# A nanobody against the β-sheet face of acylphosphatase

An exposed β-sheet poses a mixed chemical problem: amides and charged groups sit beside nonpolar side chains, and a binder has to cover the greasy surface without leaving polar groups buried and unpaired. The target here was such a face, with its adjoining loops, on a eukaryotic acylphosphatase. All structures and effects on binding were computed, from a model's assessment of each predicted interface, and none was measured.

Target sequence: MYSFQFEVLGKVQGVYFRKYTQLKAQELDLVGWVQNTKQGTVIGIAQGRRTNELKEWLKHTGSPKSVIKKTDFKNDKIIDELEYDQFDIIK

Starting nanobody: QVQLVESGGGLVQAGGSLRLSCAASGSILLVVQMGWYRQAPGKERELVAAIRIVDGRTYYADSVKGRFTISRDNAKNTVYLQMNSLKPEDTAVYYCAASYIESEVDYWGQGTQVTVSS

Predicted starting complex, target first:
């Protein structure tokens, strides 16, 4: 299984980006979390098998009213066990 | 690029208490877990306590349960280890640790010596 972290830059706060990320992650059977930063970005971690599909969504799609300027992926790892029970929105 | 600075170590008599602090700085937004490890002379470094950043879930080694408490101050990006009822076998260098996944340590502090005399 795979783990990756992300930071999404652009018009990504106040546009339901975290909620749509949660829904997409749930569709893909991914666990982890997503959070707004004080810098106006969205960060998170996702773990599971279908991680590449979430990466593509975070690069090219996002929530309907979002504008993605750049998406950074960091700390890609192969993991033996999932480290979260579900995909959570962190306030 | 995470820096971890420990403080609070020292010499204490058995039965006493110490509080360790670890201040984290740098690229800390993606750190998912912080914790404390210890290493006594001639032994492997062992996990003592850990705290998950997103929800505050804690883990303790069996040898310290009920005596040590890990906590975090989100505003200061600082993790604490309250060590009560100290025993000579708690003598070790204590290292702060930060992780991007819970199963690994990505950054270590310099360590702080804790010495418990009988």
């Amino acid at each position: 299984m795979y783990s990756f972290q992300f930071e999404v830059l652009g018009k990504v706060q106040g546009v339901y980006f975290r909620k749509y990320t949660q829904l997409k992650a749930q569709e893909l059977d991914l666990v982890g979390w997503v959070q707004n930063t004080k810098q106006g970005t969205v960060i998170g971690i996702a773990q599971g098998r279908r991680t590449n599909e979430l990466k593509e969504w975070l690069k090219h799609t996002g929530s309907p009213k979002s504008v993605i300027k750049k998406t950074d992926f960091k700390n890609d790892k192969i993991i033996d066990e999932l480290e979260y029970d579900q995909f959570d929105i962190i306030k | 690029q995470v820096q971890l600075v420990e403080s609070g170590g020292g010499l204490v008599q058995a039965g006493g208490s110490l509080r360790l602090s670890c201040a984290a700085s740098g690229s800390i937004l993606l750190v998912v877990q912080m914790g404390w490890y210890r290493q006594a002379p001639g032994k492997e470094r062992e996990l003592v306590a850990a705290i998950r950043i997103v929800d505050g879930r804690t883990y303790y080694a069996d040898s310290v349960k009920g005596r040590f408490t890990i906590s975090r101050d989100n505003a200061k990006n600082t993790v604490y280890l309250q060590m009560n009822s100290l025993k000579p076998e708690d003598t070790a260098v204590y290292y702060c640790a930060a992780s991007y996944i819970e199963s690994e340590v990505d950054y270590w502090g310099q360590g702080t010596q804790v010495t418990v005399s009988s």

Numbering is sequential along each chain and follows no antibody scheme. In the starting model, the binder's CDR1 placed L30 against target Q5, I43 and K74, while V54 of CDR2 rested on target W33 and I90. CDR3 ran past target Q5, N75, K77 and E83. Each candidate carried one change and was compared with the template, meaning the best design at that point.

## CDR3 and CDR1 around target E83 and Q5

The predicted effect of S103→D, in CDR3, on binding was detrimental. Serine had hydrogen-bonded to target E83 through both backbone and side chain, whereas the aspartate candidate could not be placed reliably on the target. Replacing a hydroxyl donor with a carboxylate probably cost a hydrogen bond and set like charges side by side. S103 was kept.

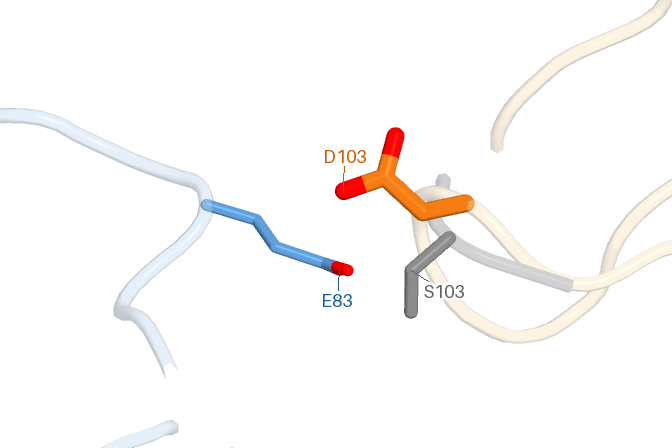
S103→D laid onto the template's pose near target E83, with the old side chain gray, the new one orange and the target blue. Each close-up shows one of several predicted models, with close polar atoms joined by dashes; the text goes by what most predictions agree on, which may be fewer bonds.

The computed verdict on Y100→H, also in CDR3, was improved binding. Tyrosine had lain against target Q5 and N75, with a backbone hydrogen bond to Q5. Histidine gave up the packing on Q5, preserved the rest and added a hydrogen bond to N75. Its compact ring can donate or accept such bonds, which may suit an asparagine partner. This candidate became the template.

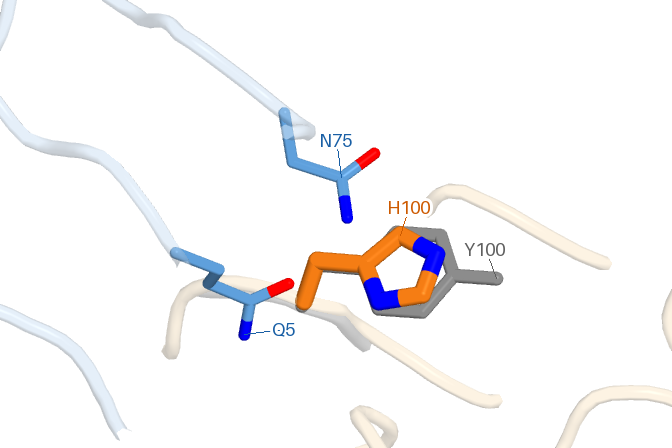
Y100→H beside target Q5 and N75.

Owing to L30→F, in CDR1, the complex was predicted to strengthen. Phenylalanine retained leucine's backbone hydrogen bond to target Q5 and its contacts with Q5, I43 and K74, and it also reached target F6. The broad, flat ring probably covered this stretch of sheet more fully. F30 was carried forward alongside H100.

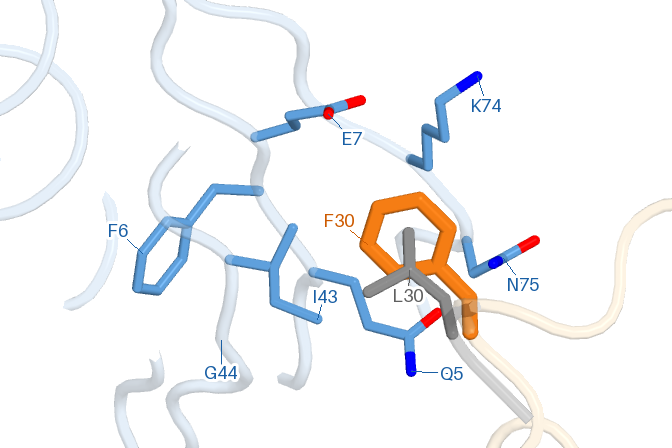
L30→F among target Q5, F6, I43 and K74.

The effect of E102→G on modelled binding was strongly detrimental. This CDR3 glutamate had leaned on target E83 and formed a backbone hydrogen bond with it; with glycine, no dependable arrangement of the complex emerged. Removing the side chain takes away packing surface and loosens the backbone, and either could have mattered. The change was dropped.

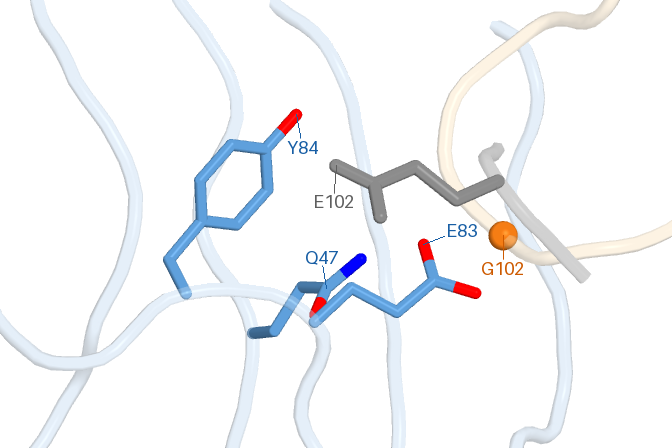
E102→G superimposed on the template's pose, with target Q47, E83 and Y84.

## CDR1 near target I43 and W33

For L29→F, the predicted verdict was reduced binding. Leucine had rested on target I43, but phenylalanine lay against target Q39 instead. Trading an aliphatic partner for a polar one was plausibly a poor exchange for a hydrophobic side chain, and the template kept L29.

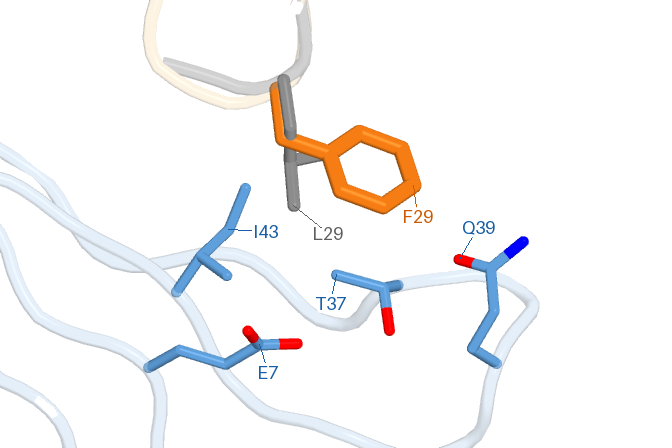
L29→F with target E7, T37, Q39 and I43.

With V32→K, the complex was expected to weaken greatly. Valine had only grazed target Q5, W33 and Y84, yet the lysine candidate found no convincing position on the target. Light contact need not mean spare room: a long, charged side chain may have been hard to fit or keep hydrated here. V32 stayed.

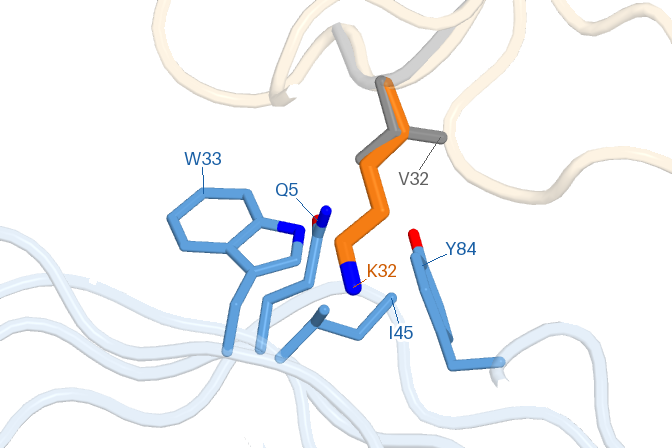
V32→K laid onto the template's pose, facing target Q5, W33, I45 and Y84.

## CDR3 along target K77, E83 and Y84

The computed effect of E102→L on binding was favorable. Leucine maintained the backbone hydrogen bond and packing with target E83 and extended onto the neighboring Y84. A nonpolar side chain likely suited that aromatic surface, and it also removed a negative charge from beside E83. Although binder H100 lost its backbone hydrogen bond to target Q5, this candidate became the template.

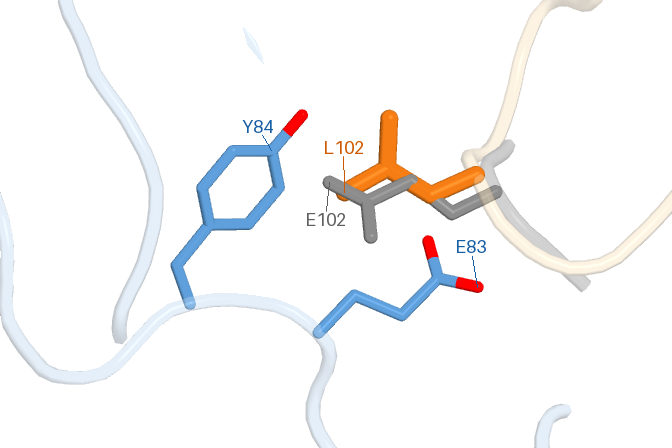
E102→L next to target E83 and Y84.

The verdict on I101→N was a large drop in predicted binding. Isoleucine had nestled against target K77, while the asparagine candidate's placement was too uncertain to interpret. Lysine has a long hydrocarbon stem beneath its charge, and a polar amide was probably a poor substitute for isoleucine against it. I101 was retained.

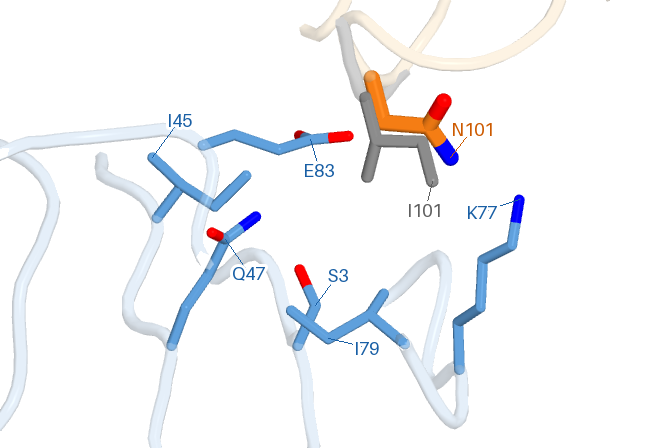
I101→N with target K77 and nearby I45, Q47 and I79.

As a result of L102→N, the modelled complex weakened. Asparagine still touched target E83 and held the backbone hydrogen bond, but no longer reached Y84. Elsewhere, binder R52 came against target Y84 and binder H100 regained its backbone bond to Q5. These gains apparently did not make up for the loss of leucine's nonpolar contact, and L102 remained.

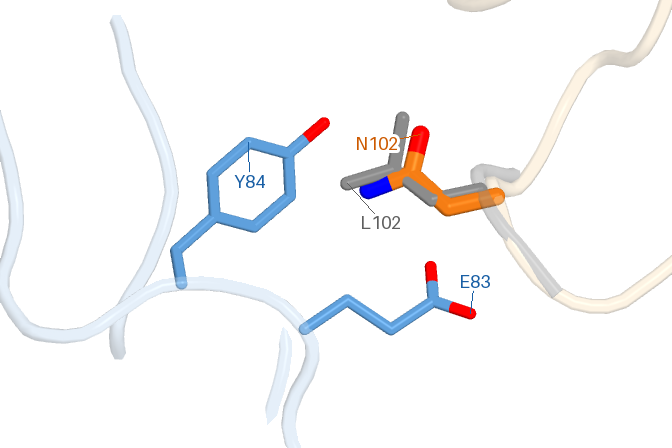
L102→N beside target E83 and Y84.

## CDR1 beside target T37, Q39 and I43

L29→Y had a detrimental effect on predicted binding. Tyrosine kept leucine's contact with target I43, added one with T37 and hydrogen-bonded to Q39, so the contacts alone did not explain the result. Taken with the phenylalanine candidate, it suggested that an aromatic ring was too bulky or the wrong shape here. The template was unaltered.

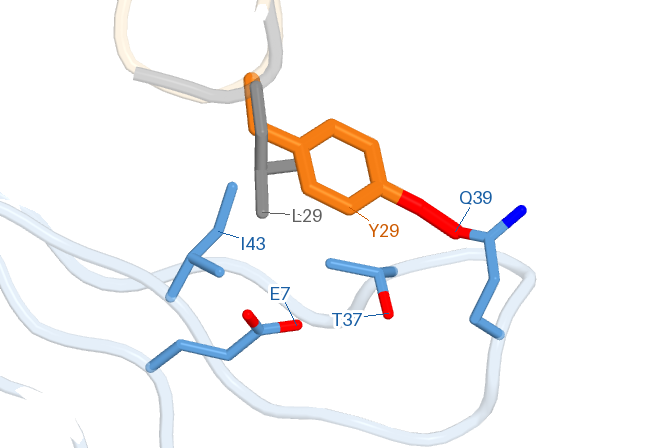
L29→Y with target T37, Q39 and I43.

The computed verdict on L29→I was essentially unchanged binding. Isoleucine sat against target I43 just as leucine had. The two have the same size and similar hydrophobicity, so this position seemed indifferent to where the side chain branched. With no clear gain, L29 was kept.

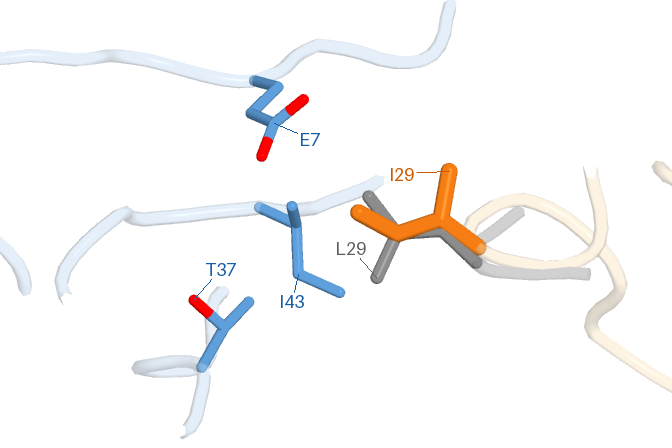
L29→I near target E7, T37 and I43.

## The strands carrying target K77 and Q5

Owing to I101→Q, in CDR3, the complex was predicted to weaken sharply. Glutamine still lay against target K77, but binder E104 lost its packing on that lysine, while binder H100 recovered its backbone bond to target Q5. Both amides had now fared much worse than isoleucine, suggesting that the contact needed to be nonpolar. I101 stayed in place.

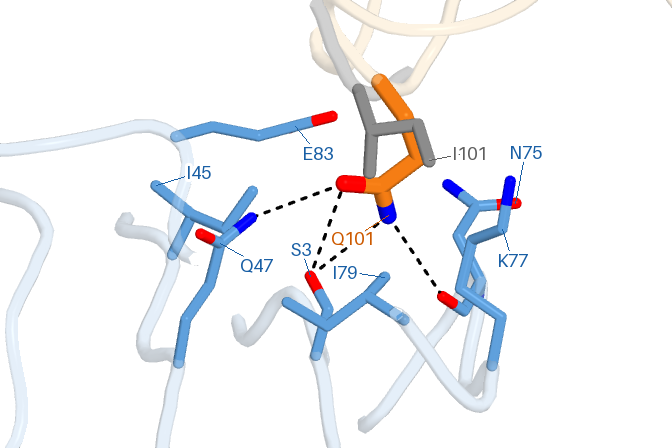
I101→Q among target I45, Q47, K77 and I79.

The modelled effect of F30→I, in CDR1, on binding was highly unfavorable. In this template the ring touched target Q5, F6 and K74. Isoleucine preserved the packing and backbone hydrogen bond with Q5, but exchanged F6 and K74 for W33. A shorter, β-branched side chain seemingly could not span the same patch, in keeping with phenylalanine's earlier advantage over leucine. F30 was retained.

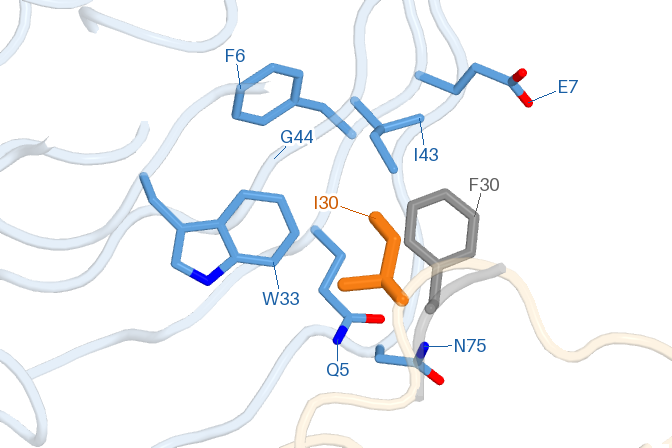
F30→I with target Q5, F6, W33 and I43.

On D106→E, in CDR3, the predicted verdict was greatly reduced binding. Aspartate had formed a salt bridge with target K77, and the glutamate candidate yielded no trustworthy pose. Since the charge was the same, the extra methylene may have misplaced the carboxylate or disturbed the loop. The template kept D106.

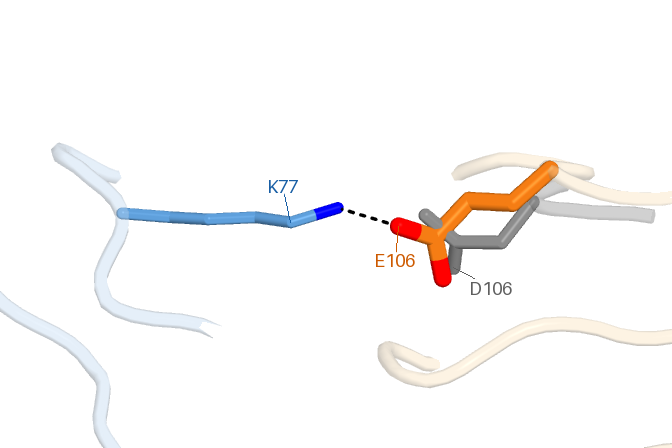
D106→E beside target K77.

Following V32→W, in CDR1, the complex was expected to be far weaker. Where valine had just brushed target Q5, W33 and Y84, tryptophan left the binder without a well-defined position. Lysine and tryptophan differ in chemistry but are both much larger than valine, making crowding the simplest shared explanation. The change was not carried forward.

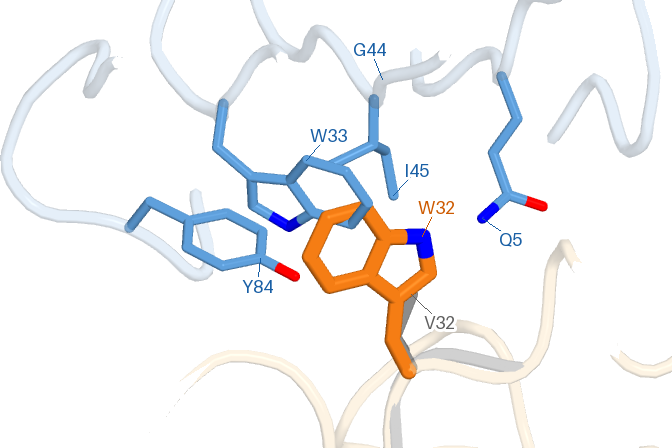
V32→W superimposed on the template's pose, with target Q5, W33, I45 and Y84.

The effect of H100→Q, in CDR3, on computed binding was detrimental. Glutamine stayed against target N75 and restored the backbone hydrogen bond to Q5, but lacked histidine's hydrogen bond to N75. Tyrosine had shown the same bonding pattern, which suggested that the bond to N75 was the more valuable one. H100 remained.

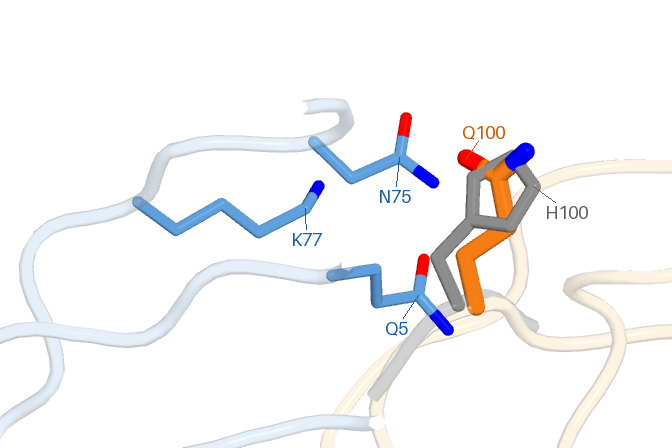
H100→Q with target Q5, N75 and K77.

## The whole interface

The best design combined L30→F, Y100→H and E102→L. Its interface was modelled with confidence, and it was predicted to bind far better than the starting nanobody.

Final sequence: QVQLVESGGGLVQAGGSLRLSCAASGSILFVVQMGWYRQAPGKERELVAAIRIVDGRTYYADSVKGRFTISRDNAKNTVYLQMNSLKPEDTAVYYCAASHILSEVDYWGQGTQVTVSS

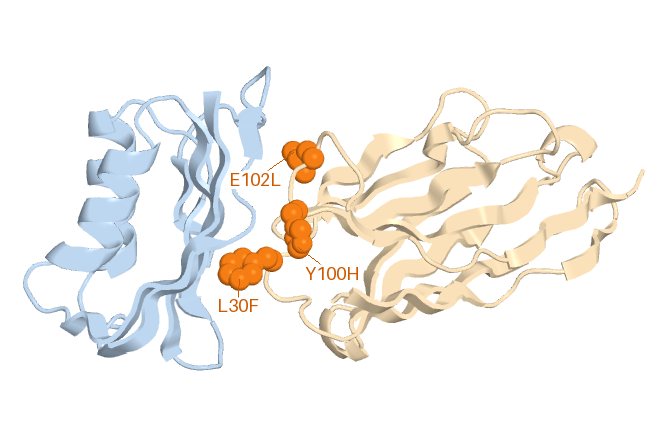
The final complex, with the target pale blue, the binder pale orange and the side chains changed by L30→F, Y100→H and E102→L as orange spheres.

In CDR1, the predictions favored an aromatic ring at binder position 30, spread over target Q5, F6 and K74. They preferred a medium aliphatic side chain at 29, against target I43, and compact valine at 32. V54 of CDR2 covered target W33 and I90, although it was never varied.

In CDR3, they favored histidine at 100 to bond with target N75, nonpolar side chains at 101 and 102 against target K77 and Y84, and serine at 103 to bond with target E83. Binder E104, also unvaried, and D106 formed salt bridges with K77, with the shorter acid preferred at 106.

The predictions argued against aromatics at 29, isoleucine at 30, large side chains at 32, amides at 100 through 102, glycine at 102, and acids at 102 or 103, next to target E83.